# Substitutions in a nanobody against a ChrR-like cupin domain

The target was a ChrR-like cupin domain-containing protein.

Target sequence: MPVTKEHREFHAIAMSGDGWQLPEGYKPGGGVDEKILSGSLDPEQRQGSRTRLLRFQPGVFTTKPFVHDYWEEVFLLEGDLTVGNDEEGNGGEAFVAPTYACRPPGVYHGPFKSEGGCLLLEIHYYDPA

Starting nanobody: QVQLQESGGGLVQPGGSLRLSCAASGRISRPDRMSWFRQAPGKEREFVAVAFGLVSYAFYADSVQGRFTVSRDDAKNTVYLQMNSLKPEDTAVYYCAIVTYEDGKIGNTYWGQGTQVTVSS

This is the structural model for those sequences.
Amino acid sequence: MPVTKEHREFHAIAMSGDGWQLPEGYKPGGGVDEKILSGSLDPEQRQGSRTRLLRFQPGVFTTKPFVHDYWEEVFLLEGDLTVGNDEEGNGGEAFVAPTYACRPPGVYHGPFKSEGGCLLLEIHYYDPA
Amino acid sequence: QVQLQESGGGLVQPGGSLRLSCAASGRISRPDRMSWFRQAPGKEREFVAVAFGLVSYAFYADSVQGRFTVSRDDAKNTVYLQMNSLKPEDTAVYYCAIVTYEDGKIGNTYWGQGTQVTVSS
Repeated sequence: MPVTKEHREFHAIAMSGDGWQLPEGYKPGGGVDEKILSGSLDPEQRQGSRTRLLRFQPGVFTTKPFVHDYWEEVFLLEGDLTVGNDEEGNGGEAFVAPTYACRPPGVYHGPFKSEGGCLLLEIHYYDPA
Repeated sequence: QVQLQESGGGLVQPGGSLRLSCAASGRISRPDRMSWFRQAPGKEREFVAVAFGLVSYAFYADSVQGRFTVSRDDAKNTVYLQMNSLKPEDTAVYYCAIVTYEDGKIGNTYWGQGTQVTVSS
């Protein structure tokens, strides 16, 4: 069955509590969480789309680059994000909201750091069949 | 260039409340990130809360969610931490921190000197 998004009109988004979870590929207890707003991906069928919020606590960094087989569009809504830090969280190129990234399938990106903490809106999707 | 001074710490019984304040000297702009950290004796400094300005919400450590509320008053260059339902494990020195942004770039991170909170019967 193809993965689809259901119609959902304007509604308040709870920024705490239920629905905030550890994102795939992130370290447990590492200070990054996600909230899925709509949709899902089926990696075996290479279908679907997903929209999520992603956020970093202040001072959090990751240590390894990411890569995936779907498109990723990212809008930095608030705060800062550094791309390309080393394993100790040093270096990289810093960006401050608002900023935007578009990543085709197969593009390596990261690691990431946020000095002040940040909130991201991310859209993930496979090409239509 | 920004100096931070925390206040409002003290001794309180379990279940009690305290309100911490952090006053900034120098310019604070709306995009700047204002947050609270704490450090208990013999432990690493840990994140407590950060105020985000997008929809007037905050992000909290799991251990304080539902009990603590962070807010900011930009007109007074002050960030607050309302702490309710305090537990002995909340005992720590509490630090405020600000990350500044200027001209689309990260500026500096400034830390306060800390204020002691002790929760004990």

All structures and binding effects described here were computed, not measured.

## CDR2 and the target's Glu78

The first mutant had arginine in place of the binder's Phe52 and isoleucine in place of Leu54. Relative to the starting design, this sharply reduced predicted binding. Phe52 had rested against target Glu78, Gly117, Cys118 and Leu119, while Leu54 had touched Glu78 and made a backbone hydrogen bond to it. The mutant could not be placed reliably on the target. A flexible, charged arginine may have been a poor replacement for a flat ring, but the two effects could not be separated.

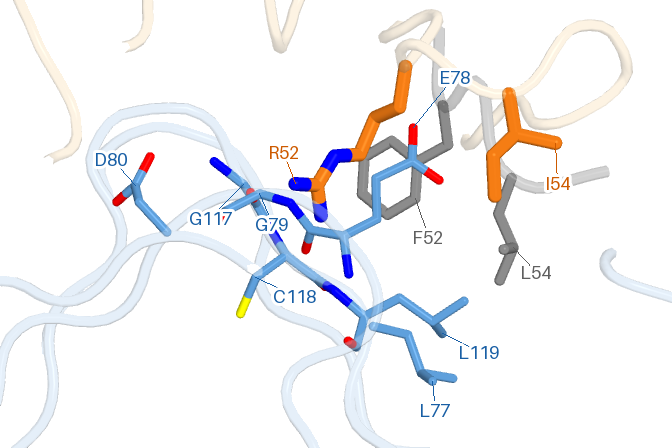
Arginine in place of Phe52 and isoleucine in place of Leu54, overlaid on the earlier pose, with old side chains gray, new ones orange and target residues, including Glu78 and Cys118, blue. Only one of the repeated predictions is pictured each time, with dashes for its possible hydrogen bonds; the description keeps to bonds found in a majority of the models.

## CDR3 and the target's loops around Pro58 and Gly116

Carrying leucine in place of Phe59, phenylalanine in place of Val99 and glutamate in place of Gly104, the binder was predicted to bind far worse than the current lead, still the starting design. Phe59 had contacted target Asp33, Arg55 and Gln57, Val99 had met target Glu115 and Gly116, and Gly104 had grazed target Val96. No dependable complex emerged to show which substitution was responsible.

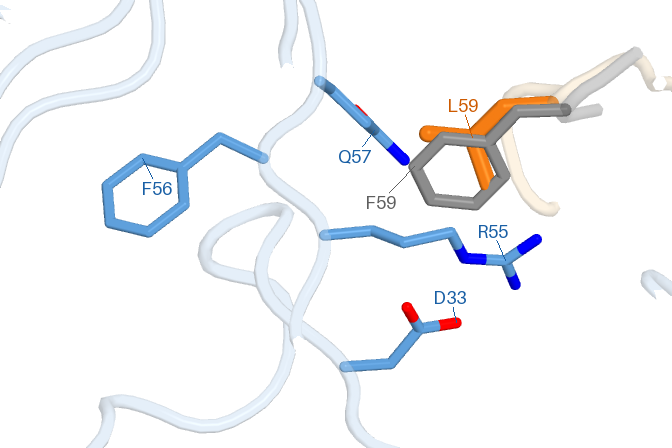
Leucine in place of Phe59, near target Asp33, Arg55, Phe56 and Gln57.

With histidine in place of Tyr101, predicted affinity was far lower than the current lead's. The tyrosine had lain across target Gly79, Asp80 and Val96 and hydrogen-bonded to Asp80. Histidine gave no trustworthy binding geometry. Its smaller, more polar ring probably could not cover the same surface.

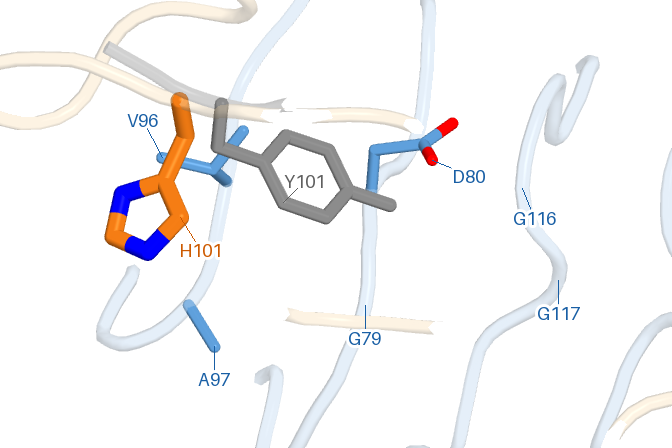
Histidine in place of Tyr101, near target Gly79, Asp80 and Val96.

What tyrosine in place of Ser35 did to predicted binding was reduce it greatly against the current lead. This CDR1 serine had only brushed target Pro58, and the mutant had no convincing placement. Binder Phe37, Phe47 and Val50 already surrounded that proline, so there may have been no room for another ring.

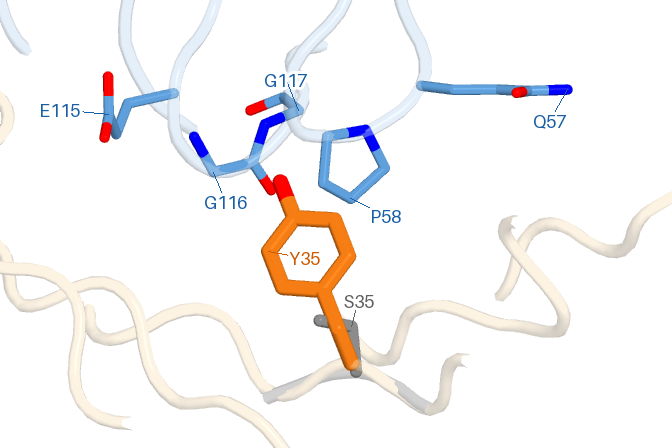
Tyrosine in place of Ser35, overlaid on the earlier pose near target Pro58, Glu115 and Gly116.

With leucine in place of Tyr101, the binder was expected to bind worse than the current lead. Leucine kept the contact with target Val96 but lost Gly79 and Asp80, including the hydrogen bond. Binder Arg33 switched its salt bridge from target Glu78 to Asp80 and gained contacts with target Gly79 and Gly116, while binder Phe52 lost target Leu119. Together with the histidine result, this suggested that position 101 needed a broad, largely nonpolar ring.

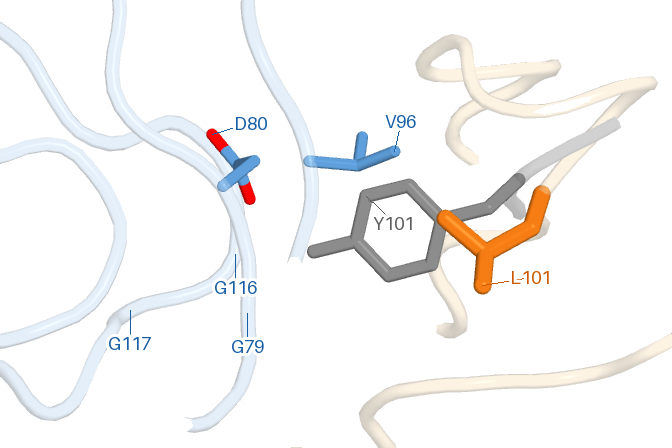
Leucine in place of Tyr101, near target Gly79, Asp80 and Val96.

## CDR1 and CDR2 along the target's Gly116 to Leu119

For histidine in place of Phe52, computed affinity fell far below the current lead's. The phenylalanine's contacts with target Glu78 and Gly117 through Leu119 gave way to an uncertain binding arrangement. This single substitution showed that the position was sensitive in its own right. Glycine leaves its backbone accessible to a flat side chain, and a nonpolar ring plausibly covered it better than histidine or arginine could.

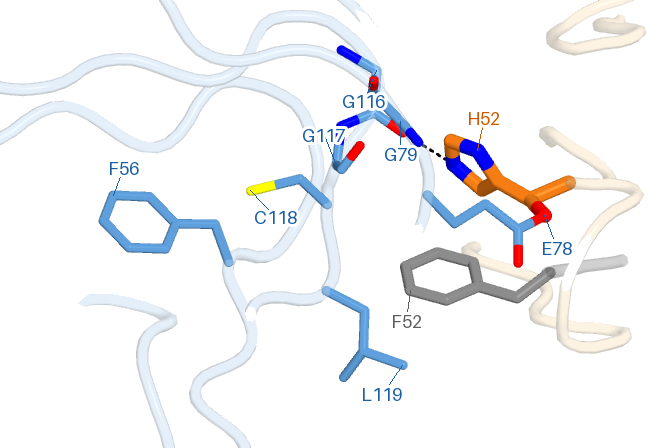
Histidine in place of Phe52, near target Glu78, Gly117, Cys118 and Leu119.

Putting serine in place of the binder's Arg33 improved predicted binding over the current lead. Arginine had touched target Glu78 and Gly116 and formed a salt bridge with Glu78. Serine stayed against Gly116 and hydrogen-bonded to its backbone. Elsewhere, binder Phe52 lost target Leu119, and binder Gly53 lost its backbone hydrogen bond to Glu78.

A salt bridge does not always repay the cost of immobilizing and partly dehydrating a long, charged side chain, so a short polar residue may simply have fitted more easily. This mutant became the current lead.

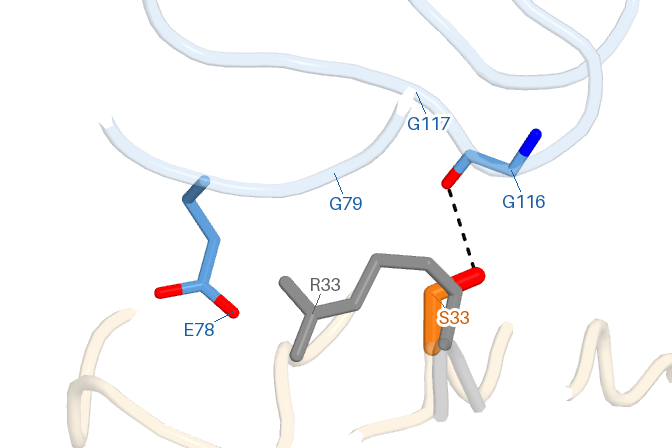
Serine in place of binder Arg33, near target Glu78, Gly79 and Gly116.

## The flanks at the target's Met15 and Glu115

Carrying glutamine in place of Phe59, the binder was predicted to bind like the current lead. In that lead, the ring touched target Arg55, Phe56 and Gln57. Glutamine kept only Arg55, while binder Val55 gained contact with target Glu78. The ring therefore appeared dispensable, but the substitution was not kept.

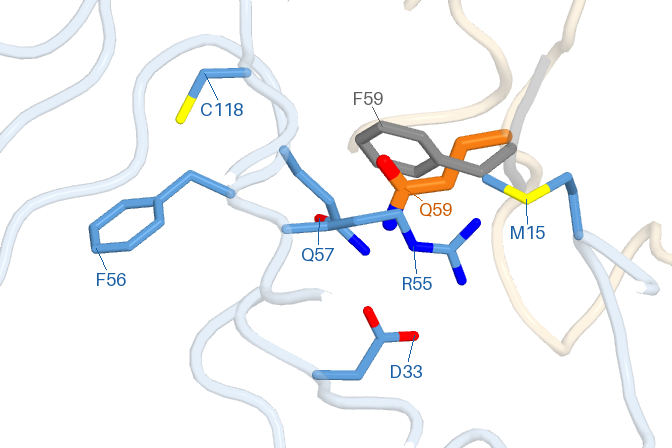
Glutamine in place of Phe59, near target Arg55, Phe56 and Gln57.

With leucine in place of the binder's Tyr57 and isoleucine in place of Val99, modelled affinity was similar to the current lead's. Leucine retained target Met15 and Leu119 and added Glu78, and isoleucine met target Glu115 and Gly116 as valine had. Binder Phe59 traded target Gln57 for Met15, Cys118 and Leu119, while binder Thr109 lost its hydrogen bond to target Glu115. Gains and losses may have cancelled, and neither substitution went forward.

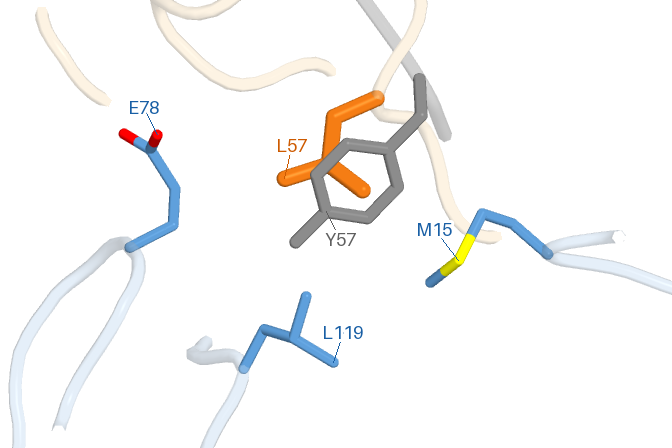
Leucine in place of binder Tyr57, near target Met15, Glu78 and Leu119.

The next mutant combined phenylalanine in place of Val99, phenylalanine in place of Tyr101 and glutamate in place of Thr109. This did essentially nothing to predicted binding relative to the current lead, which was retained. Phe99 kept valine's partners, and Phe101 still covered target Gly79, Asp80 and Val96, without the hydrogen bond. Glu109 replaced a hydrogen bond to target Glu115 with a nearby like charge.

Elsewhere, binder Leu54 reached target Ala97, binder Val55 reached target Glu78, and binder Tyr57 hydrogen-bonded to the backbone of target Met15, although binder Ser33 lost its packing against target Gly116. The ring at 101 seemed to matter more than its hydroxyl, though compensation could have hidden a cost. Phenylalanine at 99 was evidently tolerable in this setting.

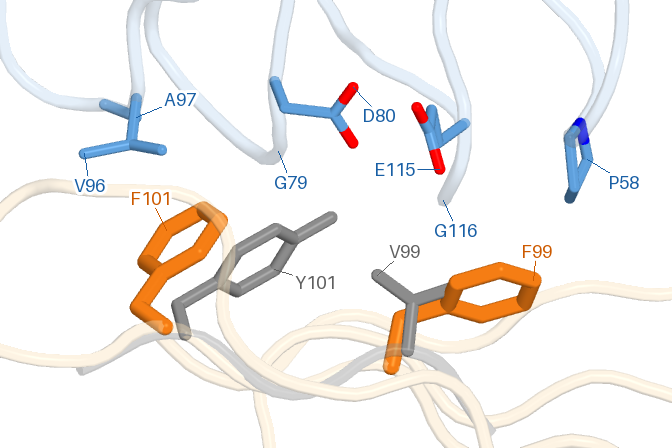
Phenylalanine in place of both Tyr101 and Val99, near target Asp80, Val96, Glu115 and Gly116.

## The CDR2 tip and the target's strand at Leu77 and Glu78

Carrying histidine in place of Leu54 and asparagine in place of Ser56, the binder was predicted to bind better than the current lead. Histidine lay against target Glu78 as leucine had, and neither serine nor asparagine made a lasting target contact. The only addition was binder Val55 touching Glu78, so the contacts did little to explain the gain. Both substitutions were carried forward.

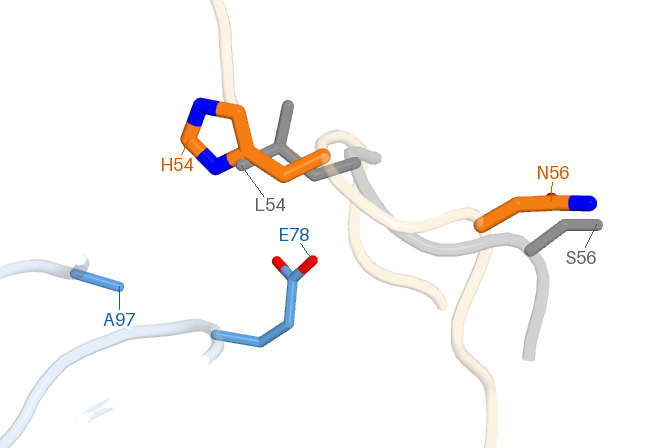
Histidine in place of Leu54 and asparagine in place of Ser56, near target Glu78 and Ala97.

With alanine in place of Pro31, leucine in place of His54 and isoleucine in place of Val55, the binder's predicted affinity was higher than the current lead's. The restored Leu54 kept target Glu78, added a backbone hydrogen bond to it and reached target Ala97. Ile55 preserved valine's packing and backbone bond with Glu78 and extended to target Leu77. Binder Asn56 also gained a backbone bond to Glu78, whereas position 31 had no steady contact before or after.

The loop appeared to settle around the glutamate, with hydrophobic side chains on either side. No single substitution could be credited, and all three entered the current lead.

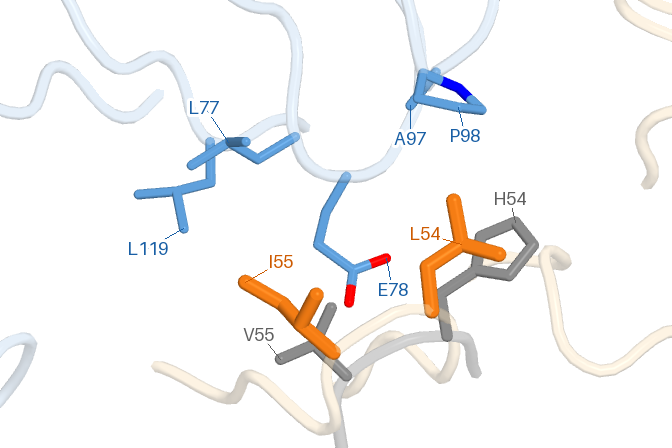
Leucine in place of His54 and isoleucine in place of Val55, near target Leu77, Glu78 and Ala97.

What tryptophan in place of Phe52 did to computed binding, relative to the current lead, was essentially nothing. Both rings covered target Glu78, Gly79, Gly117 and Cys118. This fitted a preference for a large hydrophobic aromatic, with no reward for extra size. Phenylalanine stayed.

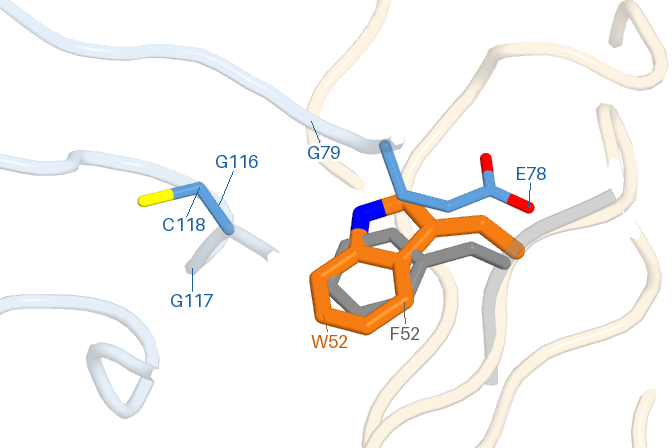
Tryptophan in place of Phe52, near target Glu78, Gly79, Gly117 and Cys118.

## CDR3 at the target's Val96

With serine in place of Gly104, the binder was expected to bind about as well as the current lead. Either residue only skimmed target Val96, suggesting that a small side chain here had little to gain or disturb. Glycine was retained.

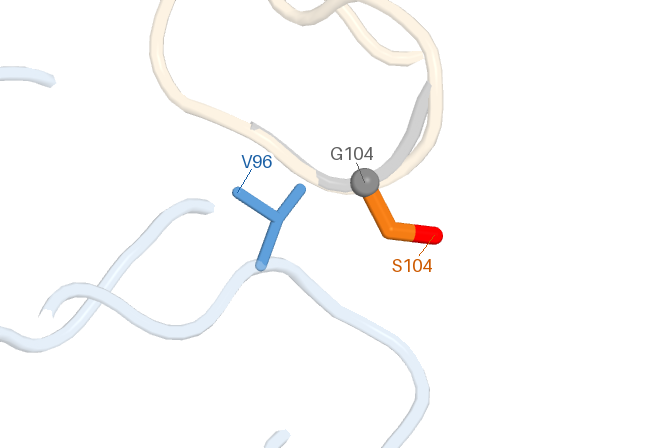
Serine in place of Gly104, near target Val96.

For valine in place of the binder's Tyr57 together with leucine in place of Tyr101, predicted affinity was lower than the current lead's. Tyr57 had by now been touching target Met15, Arg55 and Leu119, with hydrogen bonds to Arg55 and the Met15 backbone. Valine kept only the packing against Met15. Leu101 still touched target Gly79, Asp80 and Val96 but lost the hydrogen bond to Asp80.

Binder Leu54 also lost target Ala97, binder Asn56 its backbone bond to target Glu78, and binder Phe59 its contact with target Gln57. Leucine at 101 had been unfavorable alone, so valine's share of the loss was uncertain. Neither was kept.

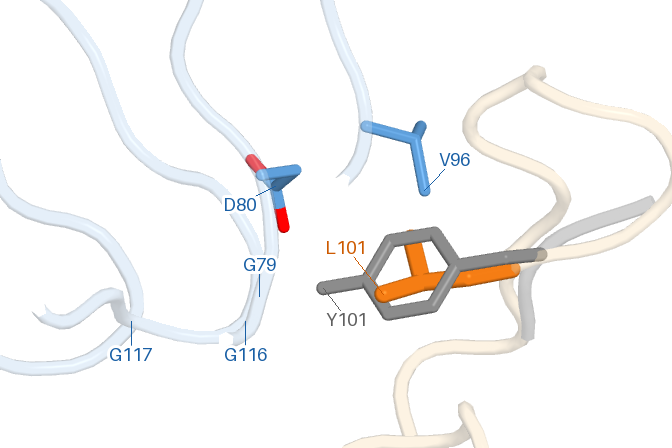
Leucine in place of Tyr101, near target Gly79, Asp80 and Val96.

## The interface as a whole

The best design had alanine in place of Pro31, serine in place of Arg33, isoleucine in place of Val55 and asparagine in place of Ser56. It was predicted to bind far better than the starting nanobody, with a confidently modelled interface.

Final nanobody: QVQLQESGGGLVQPGGSLRLSCAASGRISRADSMSWFRQAPGKEREFVAVAFGLINYAFYADSVQGRFTVSRDDAKNTVYLQMNSLKPEDTAVYYCAIVTYEDGKIGNTYWGQGTQVTVSS

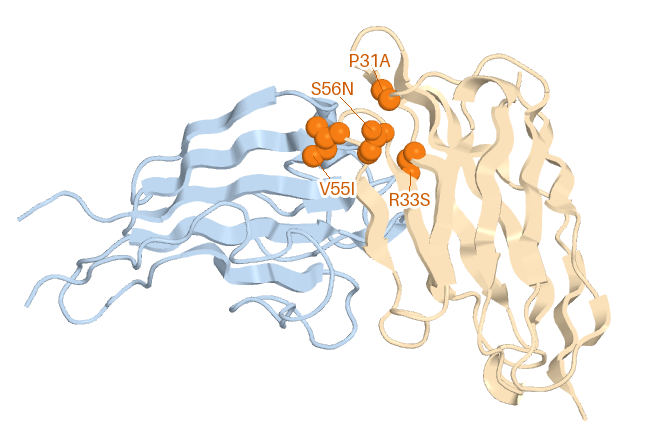
The final complex, with the target pale blue, the binder pale orange and side chains that differ from the start as orange spheres.

The predictions favored two large aromatics on the binder: phenylalanine or tryptophan at 52, over target Gly117 and Cys118, and tyrosine at 101, over target Gly79, Asp80 and Val96. Phenylalanine at 101 was tolerated in one combination. At 33, they preferred a small serine bonded to the backbone of target Gly116 over a salt-bridging arginine. They also favored a CDR2 tip of Leu54, Ile55 and Asn56, which held target Glu78 through backbone hydrogen bonds and reached target Leu77 and Ala97.

Binder Phe37, Phe47 and Val50 around target Pro58, and binder Ile106 near target Ala94, supplied hydrophobic contacts but were never varied. Binder positions 57, 59, 99 and 104 accepted some substitutions without predicted benefit. The predictions argued against histidine at either aromatic anchor, leucine at 101, a bulky tyrosine at 35 and, less certainly, arginine at 52.